The target is a bacterial protein containing a GIY-YIG domain, a compact fold best known from DNA-cutting enzymes.

Target sequence: MEIKAYMYVLECSDGSLYTGYTTDVKKRVDTHNAGKGAKYTRARLPVTLLYQEEFPDKPSAMSAETLFKRKTRQQKLEYIADKKK

The site combines strands carrying Tyr18 and Tyr21, helices presenting Arg28, Lys58, Met62 and Arg70, and a stretch from Gly35 to Arg42. It is rich in lysine and arginine, with aromatic rings and exposed backbone between them.

The starting design is a 94-residue minibinder: DNLSFLDRLFLAATAVRELNDDIDIFIHEDGNTLEISLPRRLVREVFRSVDLSIGERLIREKKVVFTSDGINYVVPLRPNPGQPGEVDIVLTRQ

Predicted complex (target, then binder):
Amino acid sequence: MEIKAYMYVLECSDGSLYTGYTTDVKKRVDTHNAGKGAKYTRARLPVTLLYQEEFPDKPSAMSAETLFKRKTRQQKLEYIADKKK
Amino acid sequence: DNLSFLDRLFLAATAVRELNDDIDIFIHEDGNTLEISLPRRLVREVFRSVDLSIGERLIREKKVVFTSDGINYVVPLRPNPGQPGEVDIVLTRQ
Repeated sequence: MEIKAYMYVLECSDGSLYTGYTTDVKKRVDTHNAGKGAKYTRARLPVTLLYQEEFPDKPSAMSAETLFKRKTRQQKLEYIADKKK
Repeated sequence: DNLSFLDRLFLAATAVRELNDDIDIFIHEDGNTLEISLPRRLVREVFRSVDLSIGERLIREKKVVFTSDGINYVVPLRPNPGQPGEVDIVLTRQ
């Protein structure tokens, strides 16, 4: 059975952006806000989900995450805005 | 191969994460600092994917010790206070 995967973007309490990968976005966001996630987000709670994008498989989602992480903040915001058109 | 150790570690962690959703990987905005949060049981898999010379007994309680390109590294494994059994790795480019 094929498992859908997601790239997701959080806005942290200091306004910074965190990019992640998961197969269950809601569960992962709850994990971050419970203080059980990455060190970066644990220091900057609460976090809110800014953007998510579904992919047909794990490699595609991870590739998208990798490319997104390499973007500057402005490039990240432009990407999200373009996808919402 | 001309990838830095940090780049190789990032790729290794990503590859292990494909089979294990429990790994968080973050690169700071300056591009120079990599953070990985993962179950301790997966540390061996990640570092062996970077360099097969890393001995299992050097991956124990609080650190990974290895040699790459003639340089000795000590990478602390810090406990994740929010998730018992997980550790944080923070590595900054030289």

Its first helix lays Phe10 against the target's Thr66 and pairs Arg17 with the target's Glu65. The binder's Phe26 rests on target Tyr18 and Tyr40, and its Asp88 forms a salt bridge with target Arg42. All structures and changes in binding here come from computation, not experiment. Each mutant carries one or more swaps in the binder and is compared with the parent, the best design so far.

What happens when Ile23Leu is combined with Gln83Asn? Predicted affinity increases, and this mutant becomes the parent. Ile23 had no steady contact, whereas Leu23 makes a backbone hydrogen bond to the target's Arg28. Gln83 lay against target Lys36, which the shorter Asn83 only grazes.

The whole binder also shifts. Its Ile25 backbone bonds to target Arg28, and its Phe26 settles against target Arg28 and His32. Its Arg17 moves away from the like charge of target Lys69, while its Asp21 and Asp24 give up hydrogen bonds. The new seating may explain the gain, but neither swap can be credited alone.

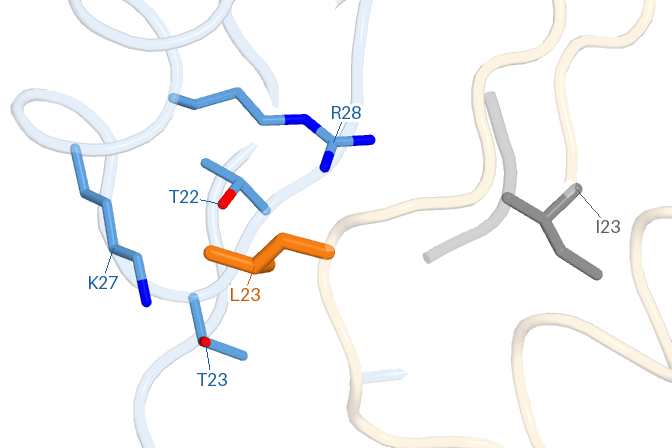
Ile23Leu near target Thr22, Thr23, Lys27 and Arg28, with the old binder laid onto the new pose; the old side chain is gray, the new one orange and the target's residues blue. Only one of the repeated predictions is pictured each time, with dashes for its possible hydrogen bonds; a bond that most other predictions lack is treated as absent in the text.

How do Thr14Ser, Pro76Arg and Asn80Glu fare together? They bring a large increase in predicted affinity, and all are carried forward. In the binder's first helix, position 14 only brushes target Met62 before and after, and strand position 76 has no steady contact either way. The loop's Asn80 hydrogen-bonded to target Arg42, and Glu80 turns that into a salt bridge. The binder's Glu35 also gains one with target Lys39. Better charge pairing is a plausible cause, though the swaps are not tested separately.

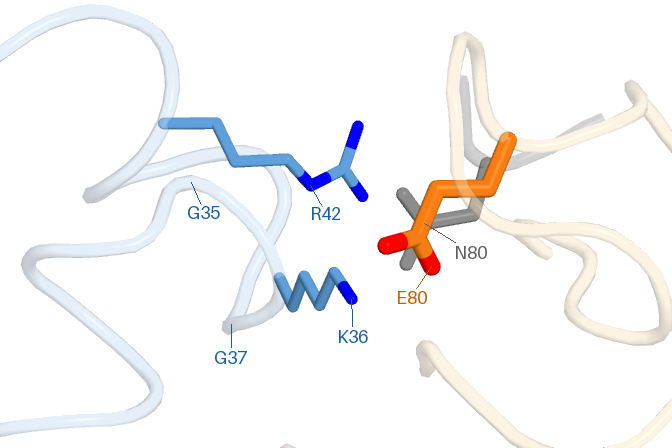
Asn80Glu with target Gly35, Lys36, Gly37 and Arg42.

What about Ala15Ile with Ile27Pro? Predicted affinity decreases sharply, and no reliable binding pose emerges. The binder's Ala15 hardly reached target Met62, but Ile27, in its first strand, made backbone hydrogen bonds to target Tyr18 and Lys69. Proline lacks a backbone NH and fits poorly in strands, so it is a natural suspect, although the bulkier Ile15 could also disturb the helix.

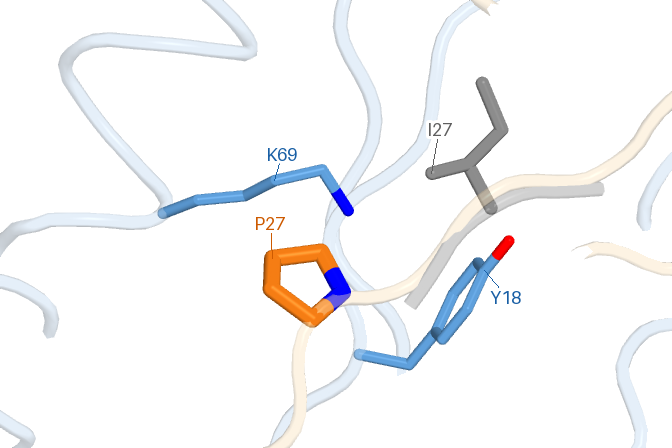
Ile27Pro laid onto the parent's pose, with target Tyr18 and Lys69.

What do Arg17Val, Leu23Ile and Phe26Glu do? The result is a steep decrease in predicted affinity, with no dependable model of the complex. The binder's Arg17 lay on target Tyr21 and paired with Glu65, a partnership valine cannot offer. Its Phe26 nestled among target Arg28, Thr31, His32, Gly37 and Ala38, where glutamate is probably a poor substitute for a broad, nonpolar ring. Leu23, barely in contact by now, simply returns to its starting identity.

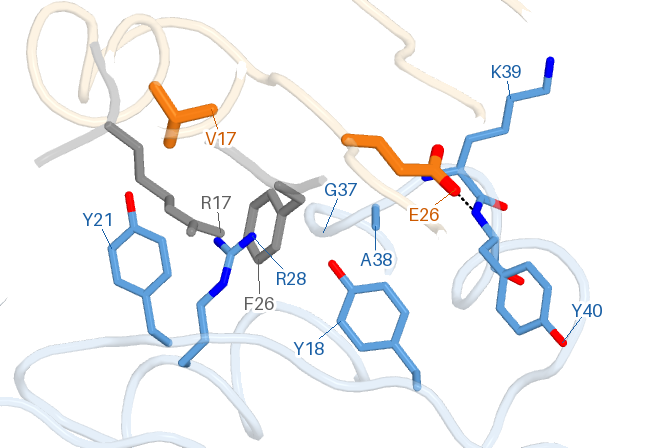
Phe26Glu and Arg17Val with target Tyr18, Tyr21, Arg28 and Gly37 through Tyr40.

What comes of pairing Phe10Tyr with His28Thr? Predicted affinity decreases greatly, and the binder's placement becomes uncertain. Its Phe10 pressed against target Thr66 and Lys69, and its His28 against target Tyr18 and Tyr40. Tyrosine adds a hydroxyl that needs room and a partner, while threonine removes a ring that suited those target tyrosines. Either could be responsible.

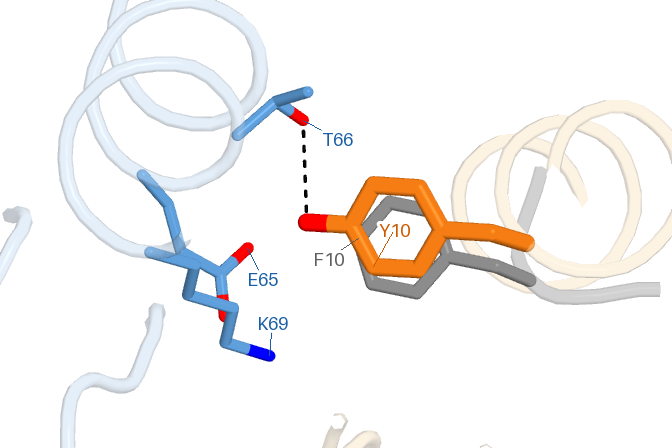
Phe10Tyr with target Glu65, Thr66 and Lys69.

How does the binder respond to Leu19Glu, Asp21Pro and Val90Thr? With a large decrease in predicted affinity. Helix position 19 has no steady contact in either form. In the following loop, Asp21 had a salt bridge to target Lys58 that proline cannot make. Val90 rested on target Lys39, which the more polar threonine scarcely touches, and the binder's Glu35 loses its bridge to that lysine. A looser hold on both lysines may contribute.

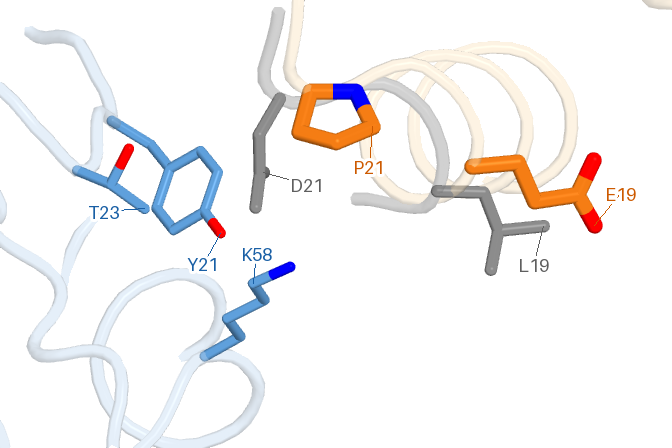
Asp21Pro and Leu19Glu with target Tyr21, Thr23 and Lys58.

And His28Val together with Glu80Tyr? Predicted affinity decreases heavily, leaving no trustworthy pose. Valine takes away the binder ring that met target Tyr18 and Tyr40, and tyrosine removes a negative charge that paired with target Arg42. Both replacements of His28 are small, branched residues, which suggests the ring matters, but each arrives with another swap.

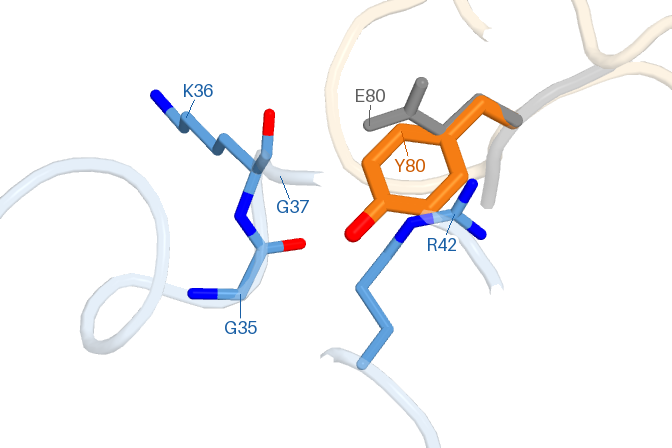
Glu80Tyr laid onto the parent's pose, with target Gly35, Lys36, Gly37 and Arg42.

What does Leu23Gly do on its own? Predicted affinity increases, making this the new parent. Leu23 only skimmed target Arg28, and glycine has no steady contact, so the benefit looks indirect. The binder's Asp22 gains a hydrogen bond to target Thr22, and its Asp7 a salt bridge to target Arg70. Glycine permits backbone angles that leucine and isoleucine resist, which may let the loop settle better.

There are costs too. The binder's Asp21 and the backbone of its Glu18 let go of target Lys58, its Ser37 loses a hydrogen bond to target Arg42, and its Arg17 approaches the like charge of target Arg28.

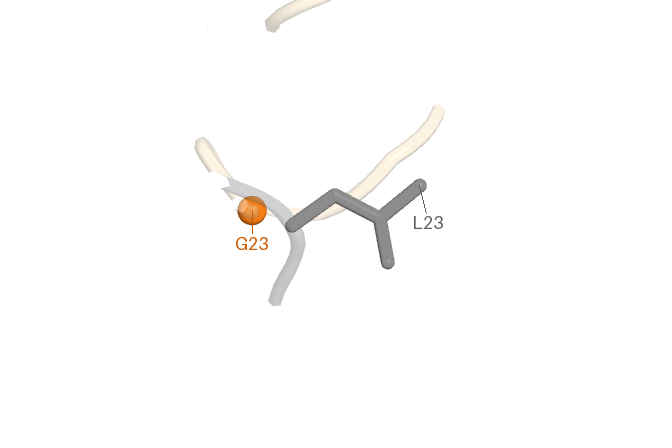
Leu23Gly, with no target residue near enough to draw.

Where do Phe10Gln, Glu18Tyr and Asp88Trp lead? To a large decrease in predicted affinity. Gln10 only glances off target Thr66 and Lys69, where the phenylalanine lay snugly. Tyr18 of the binder still rests on target Lys58 and Met62 but cannot keep the salt bridge to Lys58. Likewise, Trp88 stays against target Lys39 but forfeits the bridge to Arg42. Added bulk seems not to compensate for the lost charges and ring contact.

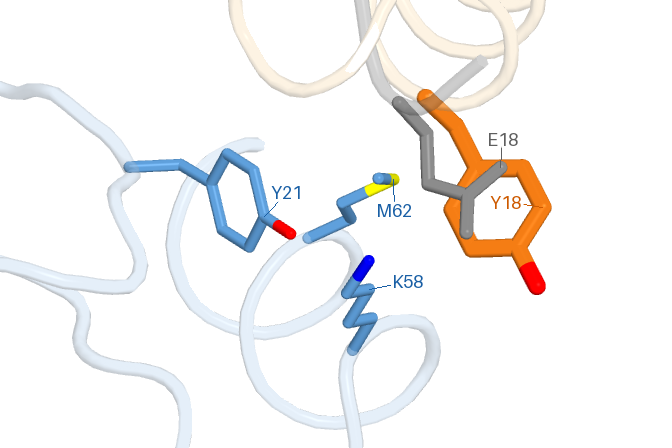
Glu18Tyr with target Tyr21, Lys58 and Met62.

What is the effect of Ile54Val? Predicted affinity is essentially unchanged, and the parent stays. This position in the binder's third helix has no steady target contact with either side chain, so trimming a methyl group leaves the interface alone.

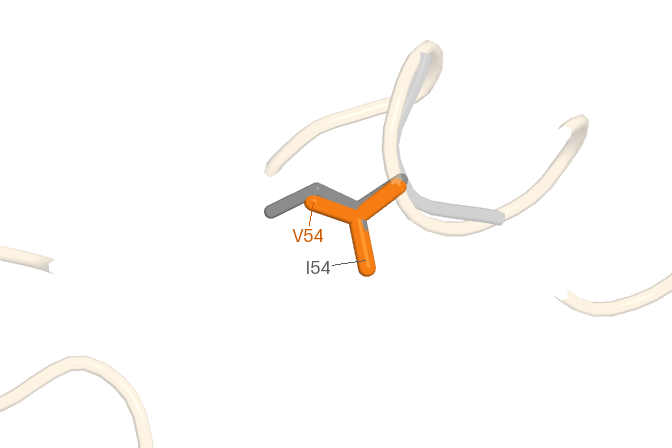
Ile54Val, with no target residue in drawing range.

How about Glu18Arg, Glu29Tyr and Asn83Thr? Predicted affinity decreases. The binder's Arg18 lies on target Pro59 and Met62, abandoning Lys58, whose charge it now shares. Glu29 had a salt bridge to target Arg70, which tyrosine barely reaches. Asn83 had come to hydrogen-bond to the backbone of target Gly35, and threonine does not. The binder's Glu35 also parts from target Lys39. New hydrogen bonds from its Ser37 apparently fail to offset these losses.

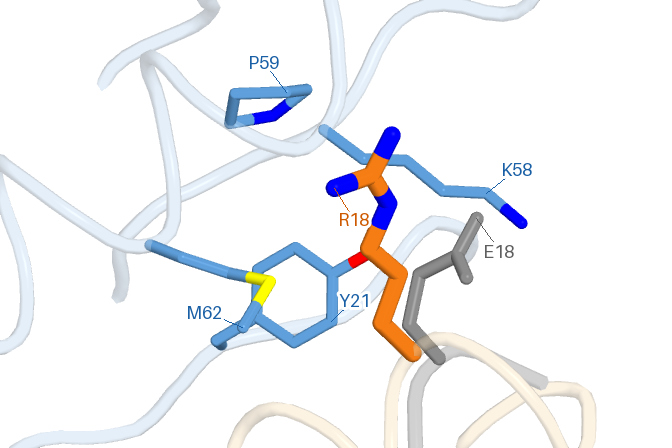
Glu18Arg with target Tyr21, Lys58, Pro59 and Met62.

What follows from Leu19Lys and Leu42Val? Predicted affinity holds about level, so neither is kept. Both sit in binder helices without steady target contact, before or after. The binder's Ser37 trades its hydrogen bond to target Gly37 for bonds to Lys39 and Arg42, with no evident net effect.

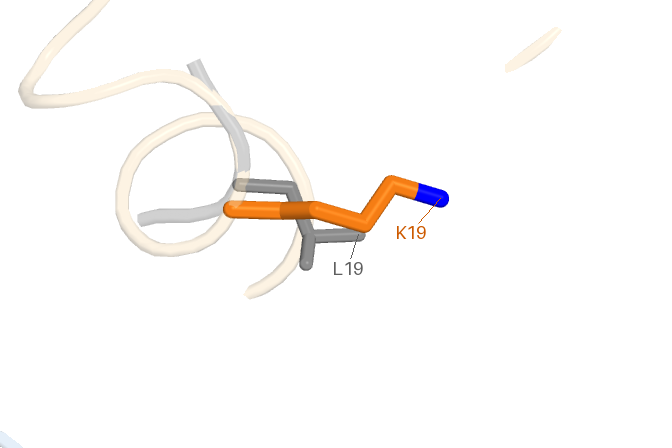
Leu19Lys, with no target residue close enough to show.

What if Phe26Met, Glu29Tyr and Glu35Phe come together? Predicted affinity decreases drastically, and no convincing pose is found. Methionine is nonpolar but lacks the flat ring that fitted between target Arg28 and Ala38. The other swaps remove the binder's salt bridges to target Arg70 and Lys39. With so much altered, the loss cannot be pinned on one position.

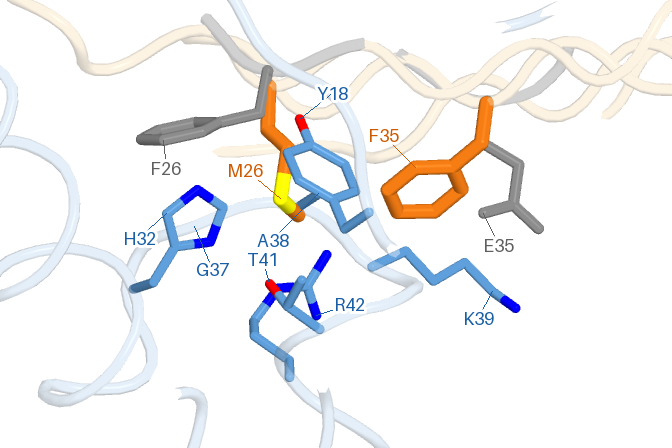
Phe26Met and Glu35Phe laid onto the parent's pose, with target Tyr18, His32, Gly37, Ala38, Lys39 and Arg42.

What happens with Phe26Glu and Glu29Phe? There is a large decrease in predicted affinity, again without a reliable pose. Composition is preserved, but the ring leaves its niche by target His32 and the acid leaves target Arg70. Placement appears to matter more than overall charge.

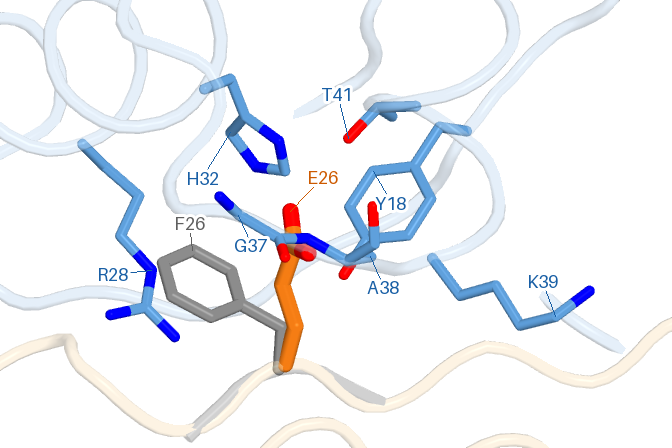
Phe26Glu laid onto the parent's pose, with target Tyr18, Arg28, His32, Gly37, Ala38 and Lys39.

How does Ser37Asp fare alone? Predicted affinity decreases steeply. In the binder's second strand, serine hydrogen-bonded to the backbone of target Gly37. Aspartate instead lies against target Ala38 and Lys39, bonds to the Lys39 backbone and forms a salt bridge with Arg42. The binder's Asp88 also gains a bridge to Lys39.

That sounds attractive, but the binder's Glu35 loses its own bridge to target Lys39, its Glu80 no longer packs against target Arg42, and its Phe26 slips off target Thr31. The larger side chain may upset an already well-fitted patch, with its charge competing against the neighboring acids.

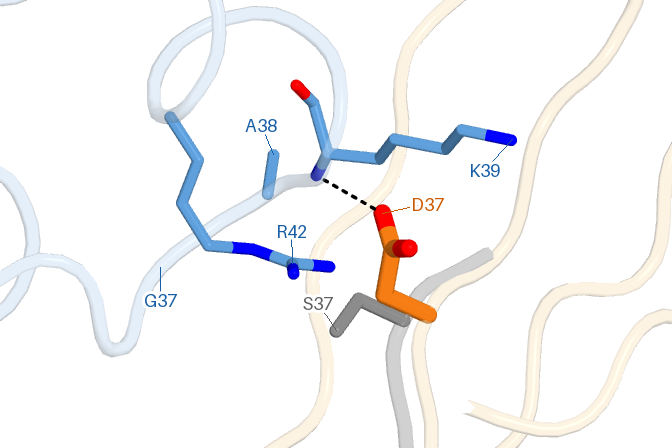
Ser37Asp with target Gly37, Ala38, Lys39 and Arg42.

What does Asn32Asp change? Predicted affinity stays much the same, and the parent is retained. This binder loop position has no steady contact either way, so the added charge finds no partner on the target.

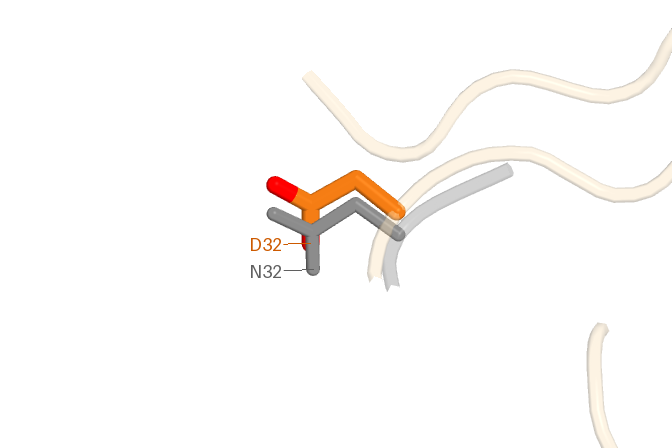
Asn32Asp, with no target residue near enough to draw.

And Asp30Glu? It makes no real difference to predicted affinity and is not kept. The binder's aspartate had no steady contact, and the longer glutamate reaches only far enough to brush target Tyr40.

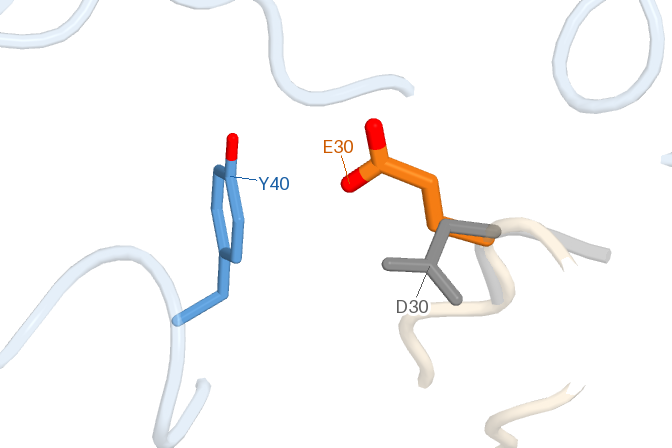
Asp30Glu with target Tyr40.

What results from Glu18Asp with Ser37Tyr? A large decrease in predicted affinity. The binder's Asp18 keeps the salt bridge to target Lys58 and the contact with Met62, though it no longer lies along the lysine. Its Tyr37 covers target Gly37 and Ala38 in place of serine's hydrogen bond. The binder's Glu35 swings from its bridge with target Lys39 to nearby backbone, and its Asn83 releases target Gly35. This echoes Ser37Asp and suggests crowding, although the shortened acid may contribute.

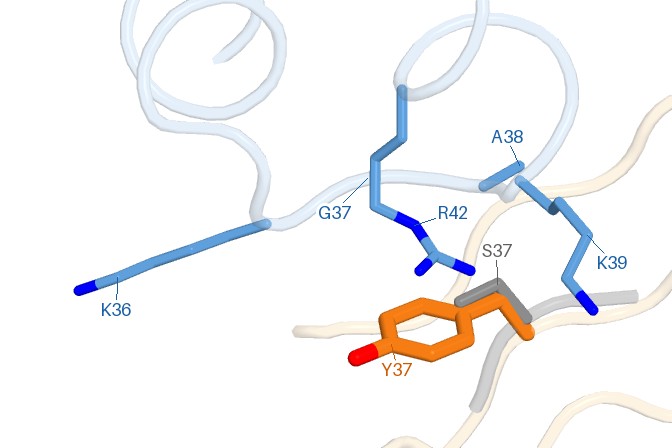
Ser37Tyr with target Lys36, Gly37, Ala38, Lys39 and Arg42.

What do Asp24Pro, Glu29Ala and Asn83Tyr bring? Predicted affinity decreases by a wide margin. The binder's Asp24 only grazed target Arg28, and proline makes no steady contact. Ala29 gives up the salt bridge to target Arg70. Tyr83 actually adds contact, bonding to the backbone of target Ala34 and Gly35 and resting on Lys36, and the binder's Asp22 gains a bridge to target Arg28. The missing acid at 29 or a stiffened loop beside Gly23 could outweigh those gains, but the contacts do not settle it.

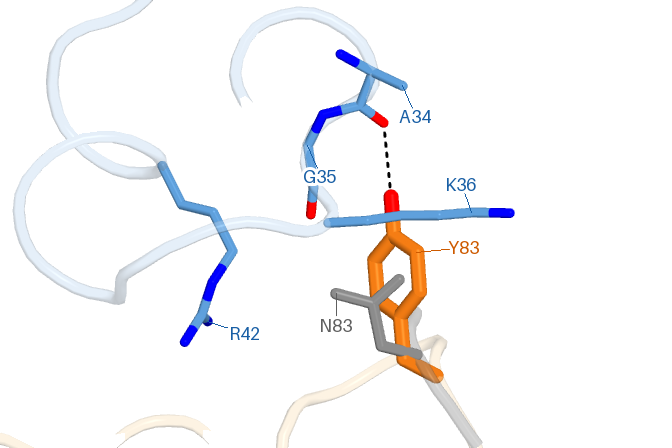
Asn83Tyr with target Ala34, Gly35, Lys36 and Arg42.

The best design overall is the parent that emerged from Leu23Gly. It differs from the start by Thr14Ser, Ile23Gly, Pro76Arg, Asn80Glu and Gln83Asn, with much higher predicted affinity and a confidently modelled interface.

Final sequence: DNLSFLDRLFLAASAVRELNDDGDIFIHEDGNTLEISLPRRLVREVFRSVDLSIGERLIREKKVVFTSDGINYVVRLRPEPGNPGEVDIVLTRQ

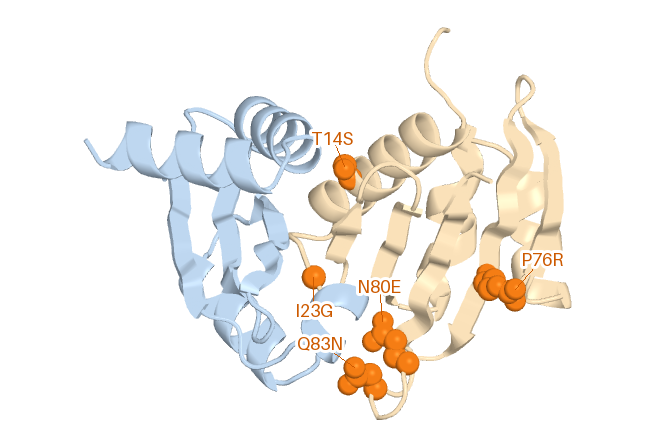
The whole final complex, with the target pale blue, the binder pale orange and the side chains that differ from the start as orange spheres.

For this target, the predictions favor acids placed where they meet particular positive charges: binder Asp7 and Glu29 at target Arg70, Glu18 at Lys58, Glu35 at Lys39, and Glu80 and Asp88 at Arg42. The binder's Arg17 supplies the reverse pairing with target Glu65. They also favor rings, with binder Phe10 on target Thr66 and Lys69, Phe26 in the niche around target His32, and His28 against target Tyr18 and Tyr40. Binder residues 22, 25 and 27 add hydrogen bonds through their backbones, and Asn83 reaches the backbone of target Gly35.

Most of these preferences are inferred from contacts and combined swaps. The clearest single-swap evidence favors a flexible glycine over leucine at binder position 23 and a small serine over aspartate at 37. The predictions argue against proline in the contacting loop and strand, against removing the rings or paired acids, and against adding bulk or charge at 37. Modest swaps at binder positions 19, 30, 32, 42 and 54 leave predicted affinity about where it was.